Scientist: How does an antibody grip a largely helical surface where acidic side chains lie beside arginines, so that a charge suited to one neighbour may repel the next? The target is a PadR family transcriptional regulator from Bacillota.

Its sequence is MARDQFQTLTEPMYFTLLALGEVRNGAEITSWVEEITKGRIKLAPGTLYALLAQFLENDLIKRVEVEKKGKHYVITEEGRDLLDEEVRRLRLLLSNYDKYFTN

The starting antibody Fv is VH: EVQLVQSGAEVKKPGASVKVSCKASGYTFTKYYMHWVRQAPGQGLEWIGGINTSSRSTVYRRKFQGRVTMTADTSTSTVYMELSSLRSEDTAVYYCARREGFGYFGVWGQGTLVTVSS VL: DVQVTQSPSSLSASVGDRVTITCRSSQSIVNSYGISYLSWYLHKPGKAPQLLIYEGSNRASGVPDRFSGSGSGTDFTLTISSLQPEDFATYYCMQAWKGQRTFGQGTKVEIK

Backbone model:
């Protein structure tokens, strides 16, 4: 089901939602994600627009029309909650590692 | 100290609009959504909507869609709520509240009384 | 839309009494990681609401130990273990599921 696909986030999903903390179009998302990950994640256009469609369908992002610049996107509060849930999960994983493994 | 300070009481006639301000201090304004909640005399708390202070994206309770507009001014760390086509049942104390964690309200403004009367 | 219903609408109690207020949501507001999108507030006339409990059971900073929250899924409870004179107020639960908010109708606690 649609919600089951978001129980954990892939890194492309994670960084796309993170980029949409600000109003951005597809090219701006791609550029921002590539910059912040220092080239590790390069979102091909087909991959990006499939993610955006999936996020729109699930109300995690919404469209914003920017006059003369075309369609932009921004995270919704529901999308922000999903991102924050993932962050809590990741922090728990790190905490469990630190607790049960010695360096 | 984290504070939300709201504009003063308003008296309006039916059909008019009101714009209430909420000035934030003591924290990074753009890191937190701001929401508005009201309480009419003898009634419970009622959520109106909220704004992402960074992106300016808004969400409104359906009942207020079309009558409410929320804006944010990052240069003054201030959020505004404007309610139009006022009716007597809009008489209430209006609160701004800062979103925390998973959507609860930890910091509240002092409230602004809006009275709508002939 | 998620609805929340509080019970009772009002109650009278004496200082030192244990008070229990319930909040029921029309659907689950707990996610797959156990995060409850439910919070409790205290509201006195002329004052701003005050957060008491967040995420169903976590006490907010500065809130006395006599306040506790419990529950999961659709059924949530606020407990005041020993009512004090300053606890005379109206109490609200609020759900925050998927970017919407709904307050319960409130529970007025009157000291006998």

Colleague: Every structure and binding change here is a computational prediction, not an observation. HC and LC mark the antibody's heavy and light chains, each numbered sequentially. Each round is compared with the parent sequence, the best design so far.

Scientist: What happens with LC K98Y?

Colleague: This CDR-L3 lysine rests against target Glu78. Predicted affinity falls sharply. The tyrosine cannot be placed reliably, though its ring may be too bulky here.

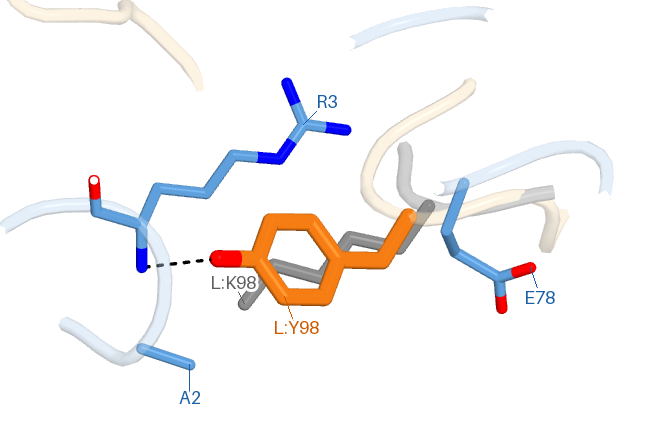
LC K98Y near target Arg3 and Glu78, with the old side chain gray, the new one orange and target residues blue. Throughout, dashed lines are the polar contacts of just the one model drawn; a bond that most other predictions lack is treated as absent in the text.

Scientist: And HC Y33R, in CDR-H1?

Colleague: The tyrosine lies against target Glu77, and predicted binding is greatly reduced by its replacement. No dependable bound structure emerges. Perhaps an opposite charge cannot substitute for the ring's packing.

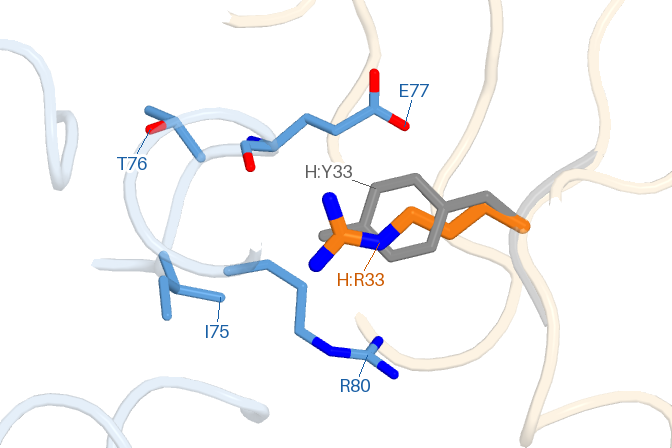
HC Y33R, overlaid on the parent's pose, near target Glu77 and Arg80.

Scientist: What about HC S55G?

Colleague: This CDR-H2 serine grazes target Gly21, Glu22, Val23 and Val74. Predicted affinity falls. Glycine keeps those neighbours, but HC Ser57 loses its hydrogen bond to target Lys62, possibly because the loop loosens.

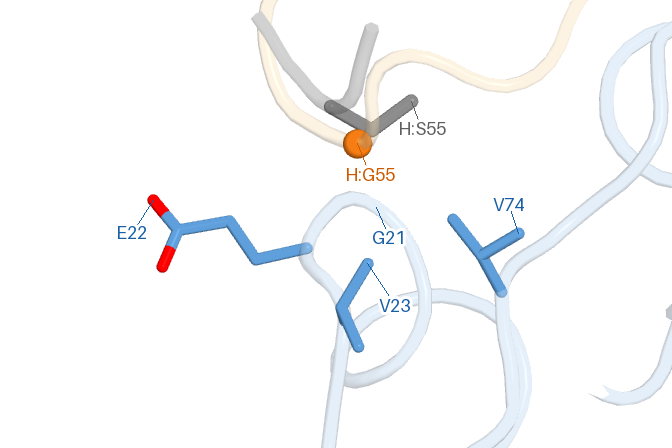
HC S55G beside target Gly21, Glu22, Val23 and Val74.

Scientist: How does LC Y37H fare?

Colleague: This CDR-L1 tyrosine contacts target Asp81 and hydrogen-bonds to target Glu85. Predicted binding is essentially unchanged, so tyrosine stays. Histidine only brushes Asp81, but HC Phe102 now packs there and may compensate.

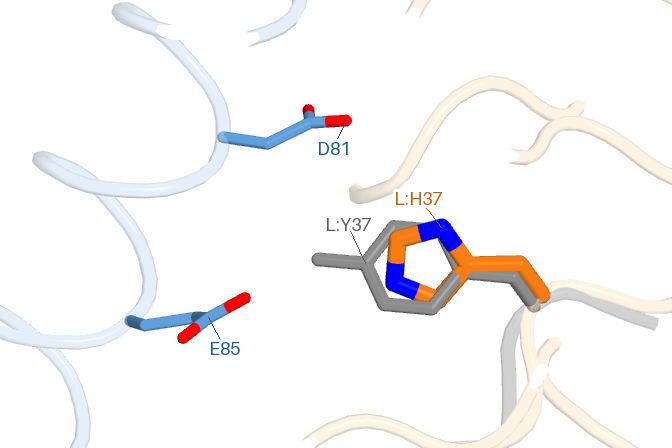
LC Y37H with target Asp81 and Glu85.

Scientist: What does HC Y33K do?

Colleague: It removes the ring lying against target Glu77, and predicted affinity falls steeply. The bound arrangement is uncertain, but lysine and arginine together suggest that a long, flexible cation suits this position poorly.

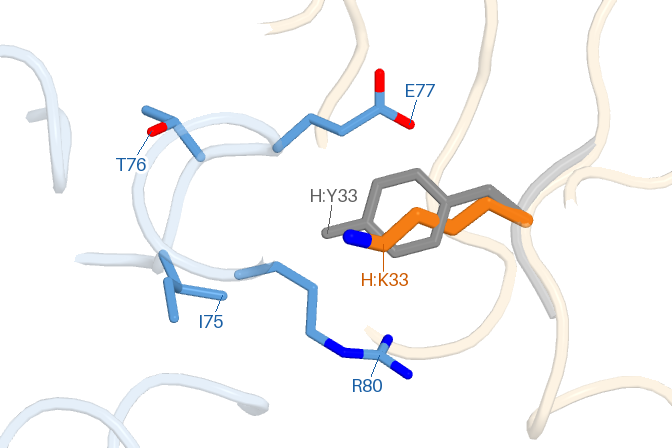
HC Y33K, superimposed on the parent's pose, near target Glu77 and Arg80.

Scientist: And HC F102W, in CDR-H3?

Colleague: Phenylalanine sits across target Asp84, Glu85 and Arg88. With tryptophan, predicted binding is much reduced. There is no trustworthy pose to inspect, but the larger ring may not fit against this helix.

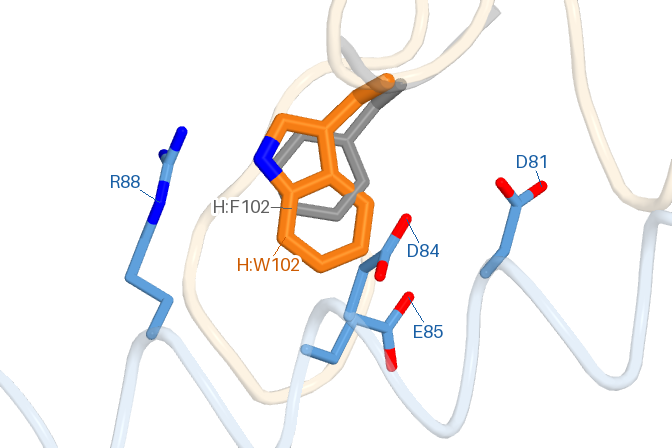
HC F102W, overlaid on the parent's pose, near target Asp84, Glu85 and Arg88.

Scientist: What comes of LC N31S?

Colleague: This CDR-L1 asparagine hydrogen-bonds to target Glu85. Predicted affinity rises, making this the parent sequence. Serine keeps the bond, while HC Ser57 loses its packing against target Val74. A shorter donor may fit more comfortably, but the contacts do not explain the gain.

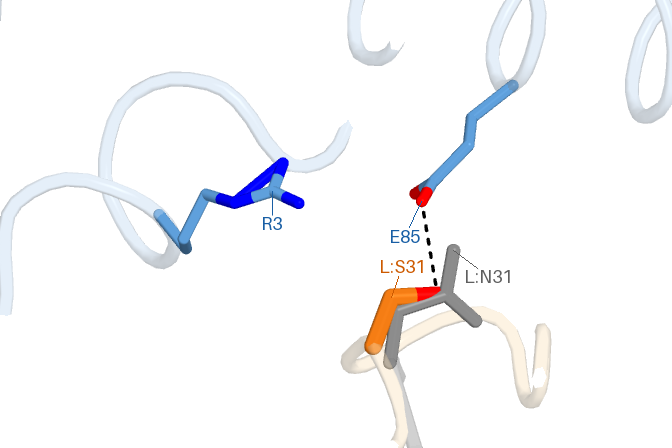
LC N31S with target Arg3 and Glu85.

Scientist: Suppose HC Y33F/S55G/G101R comes with LC Y33N?

Colleague: Beforehand, HC Tyr33 contacts target Glu77, HC Ser55 skims the target around Val23, HC Gly101 grazes target Asp84, and LC Tyr33 leans on target Arg89. Predicted binding is improved, and all four mutations carry forward.

HC Phe33 spreads over target Thr76, Glu77 and Arg80. HC Arg101 packs against target Asp84, although close to the like charge of target Arg88. LC Asn33 hydrogen-bonds to both backbone and side chain of target Glu85, while HC Gly55 makes only light contact. Hydrogen bonds also appear from the HC Lys31 backbone to target Arg80, HC His35 to target Glu77, and HC Asn52 to the target Ile75 backbone, while HC Ser57 loses its bond to target Lys62. The added packing and bonding plausibly help, but no single mutation can take the credit.

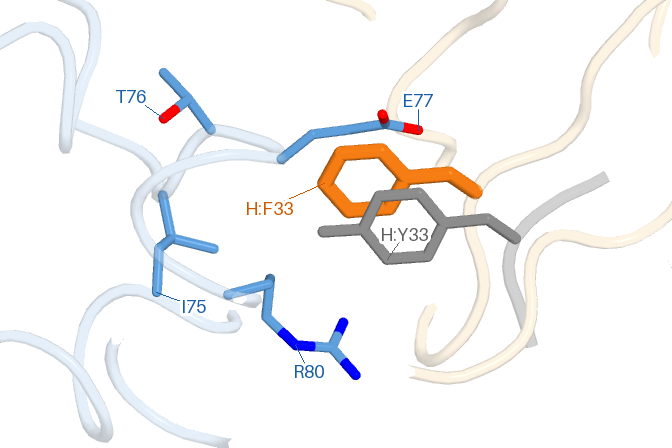
HC Y33F with target Ile75, Thr76, Glu77 and Arg80.

Scientist: What about LC S32N?

Colleague: The serine has no lasting target contact. Predicted binding is about the same, and the parent sequence stands. Asparagine just reaches target Gln7, probably too lightly to matter, and HC Phe33 loses its packing against target Arg80.

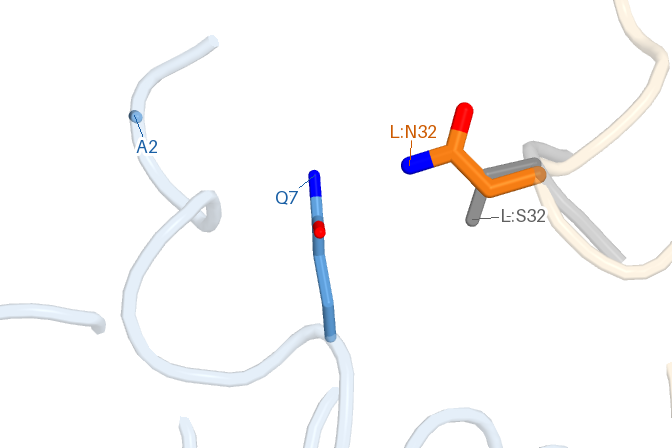
LC S32N near target Ala2 and Gln7.

Scientist: And HC F33I/H35F/S54R with LC K98V?

Colleague: HC Phe33 covers target Thr76, Glu77 and Arg80, and HC His35 bonds to that glutamate. HC Ser54 skims the target from Gly21 to Val23, and LC Lys98 contacts target Glu78. Predicted affinity falls a long way, with no reliable pose. Losing both the ring and a donor beside Glu77 could be responsible, but the effects cannot be separated.

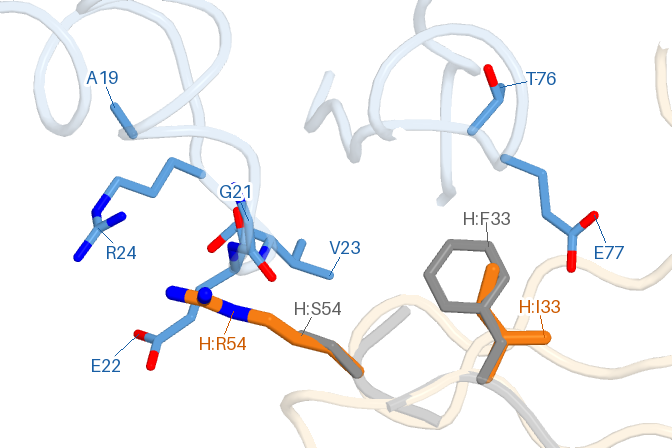
HC F33I/S54R, overlaid on the parent's pose, near target Glu22, Thr76 and Glu77.

Scientist: How about HC S54N/R101G with LC N33Y/Y37F?

Colleague: HC Ser54 lies near target Glu22, and HC Arg101 against target Asp84. LC Asn33 and LC Tyr37 both bond to target Glu85, the tyrosine also touching target Asp81. Predicted binding is severely reduced.

HC Asn54 bonds to the target Gly21 backbone and contacts Glu22, while HC Gly101 only grazes the helix. LC Tyr33 returns to target Arg89 and LC Phe37 stays against Asp81, but neither bonds to Glu85. That loss may contribute, along with lost HC contacts to target Arg80 and Arg88.

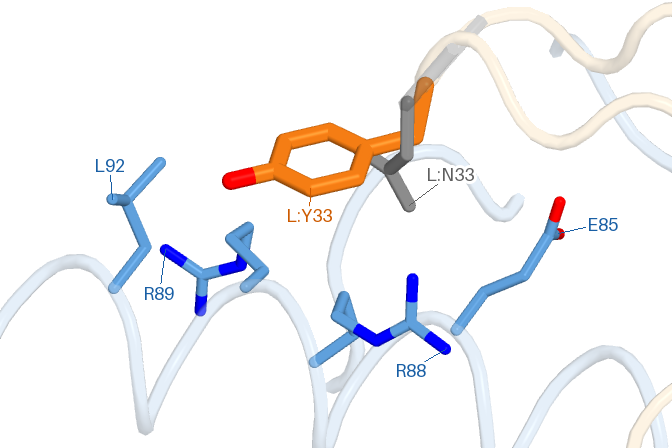
LC N33Y with target Glu85, Arg88 and Arg89.

Scientist: What follows from HC G55K with LC N33I/I35T/G99A?

Colleague: HC Gly55 brushes target Val23, Val64 and Val74, and LC Gly99 brushes target Glu77 and Glu78. LC Asn33 bonds to target Glu85, while LC Ile35 rests on target Glu85 and Arg88. Predicted affinity falls markedly.

HC Lys55 gains a salt bridge to target Glu22, LC Thr35 bonds to Glu85, and the LC Ala99 backbone bonds to Glu78. However, LC Ile33 offers only packing, and contacts elsewhere with target Ile75, Thr76 and Glu78 disappear. The new interactions apparently fail to repay those losses.

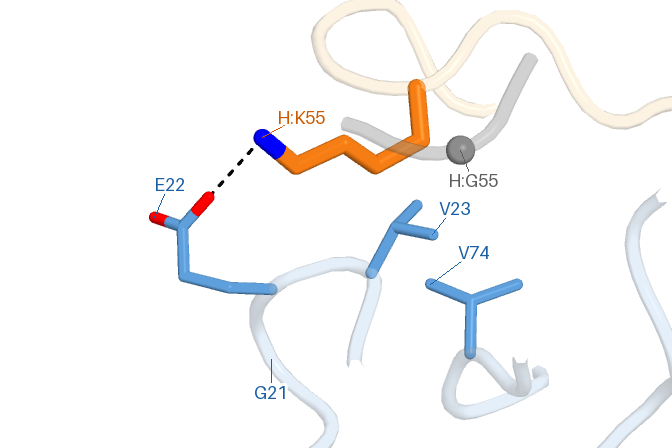
HC G55K beside target Glu22, Val23 and Val74.

Scientist: And HC H35R with LC S32V/N33K/E55W?

Colleague: HC His35 bonds to target Glu77, LC Asn33 bonds to target Glu85, and LC Glu55 forms a salt bridge with target Arg88. LC Ser32 has no steady partner. Predicted binding is greatly reduced.

HC Arg35 pairs with Glu77, and LC Val32 grazes target Gln7. LC Lys33 pairs with target Glu86 but approaches target Arg89, while LC Trp55 has no stable contact. Repulsion, the lost Glu85 bonds and the missing Arg88 bridge may outweigh the new ion pairs.

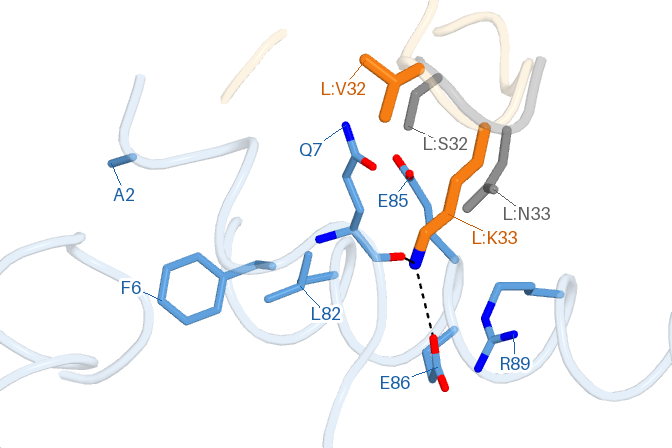
LC S32V/N33K near target Gln7, Glu85, Glu86 and Arg89.

Scientist: What does HC F33S do alone?

Colleague: The ring spans target Thr76, Glu77 and Arg80, and without it predicted affinity falls. Serine scarcely reaches Glu77, and the HC Lys31 backbone loses its bond to Arg80, suggesting that the ring helps seat this loop.

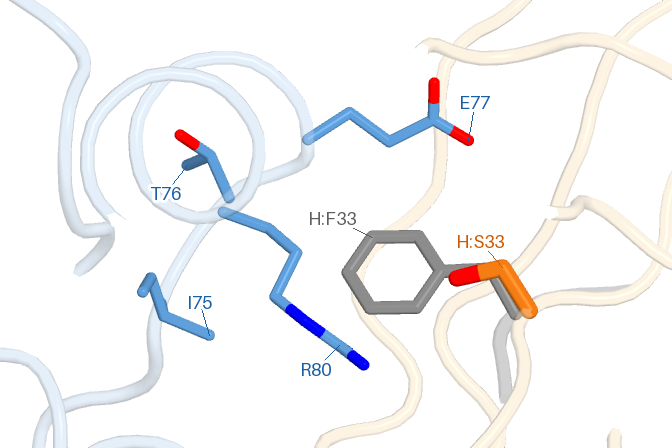
HC F33S with target Thr76, Glu77 and Arg80.

Scientist: And HC S54N by itself?

Colleague: Serine lightly touches target Gly21, Glu22 and Val23. Predicted binding is effectively unchanged, so serine remains. Asparagine bonds to the Gly21 backbone and to Glu22, perhaps merely replacing bonds to water. Alone, it seems unlikely to explain the fall in the earlier round that includes it.

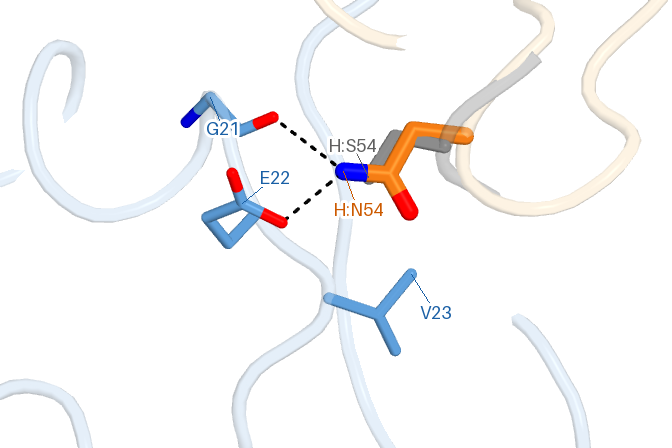
HC S54N beside target Gly21, Glu22 and Val23.

Scientist: How does LC K98I compare?

Colleague: Lysine rests against target Glu78. Predicted affinity holds roughly level, and the mutation is not kept. Isoleucine preserves that packing, and LC Trp97 gains contact with target Arg3. Given the tyrosine result, shape seems to matter more here than charge.

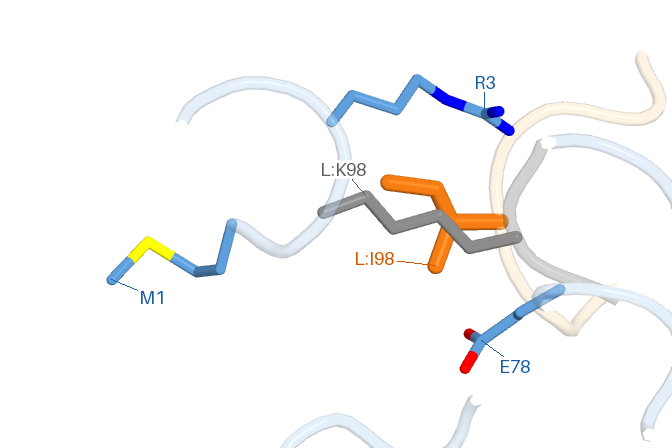
LC K98I near target Arg3 and Glu78.

Scientist: What about HC S57T?

Colleague: This CDR-H2 serine now only grazes target Lys62 and Val74. Predicted binding is improved, and the mutation is kept. Threonine packs against Lys62, plausibly because its extra methyl group meets the lysine's hydrocarbon stem.

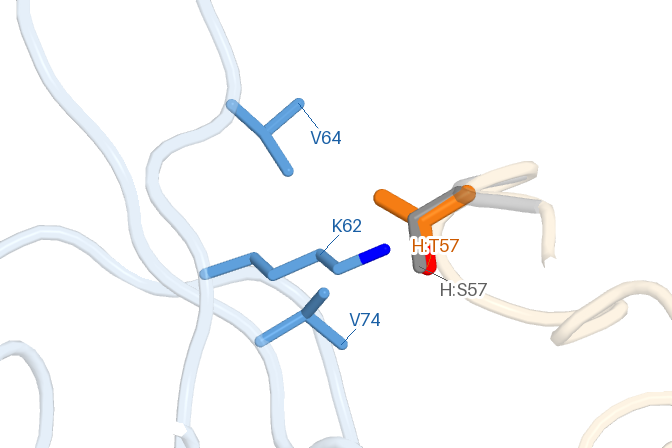
HC S57T with target Lys62, Val64 and Val74.

Scientist: Which design is best overall?

Colleague: The one carrying HC Y33F/S55G/S57T/G101R and LC N31S/Y33N. Its predicted binding is greatly improved over the start, and its interface is modelled with confidence.

Its sequence is VH: EVQLVQSGAEVKKPGASVKVSCKASGYTFTKYFMHWVRQAPGQGLEWIGGINTSGRTTVYRRKFQGRVTMTADTSTSTVYMELSSLRSEDTAVYYCARRERFGYFGVWGQGTLVTVSS VL: DVQVTQSPSSLSASVGDRVTITCRSSQSIVSSNGISYLSWYLHKPGKAPQLLIYEGSNRASGVPDRFSGSGSGTDFTLTISSLQPEDFATYYCMQAWKGQRTFGQGTKVEIK

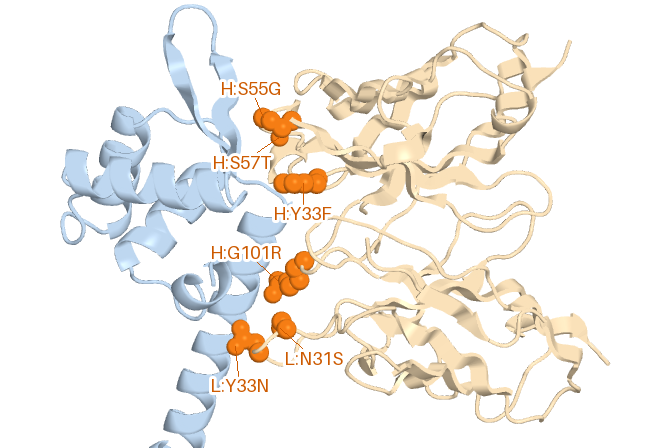
The final complex, with the target pale blue, the antibody pale orange and side chains that differ from the start as orange spheres.

Scientist: So what does this target want from a binder?

Colleague: The predictions favor phenylalanines at HC 33 and HC 102, lying against the helix that bears target Glu77 and Glu85. Around Glu77 they retain HC His35 as a hydrogen-bond partner, with salt bridges from HC Arg99 and LC Arg101. Around Glu85 they favor small neutral donors, LC Ser31 and probably LC Asn33, whose contribution is never isolated. LC Glu55 balances target Arg88, and threonine at HC 57 suits target Lys62.

They disfavor cations or serine at HC 33, tryptophan at HC 102, and tyrosine at LC 98, where lysine or isoleucine serves. On this charged surface, extra salt bridges do not assure higher predicted affinity, especially when existing packing and hydrogen bonds are given up.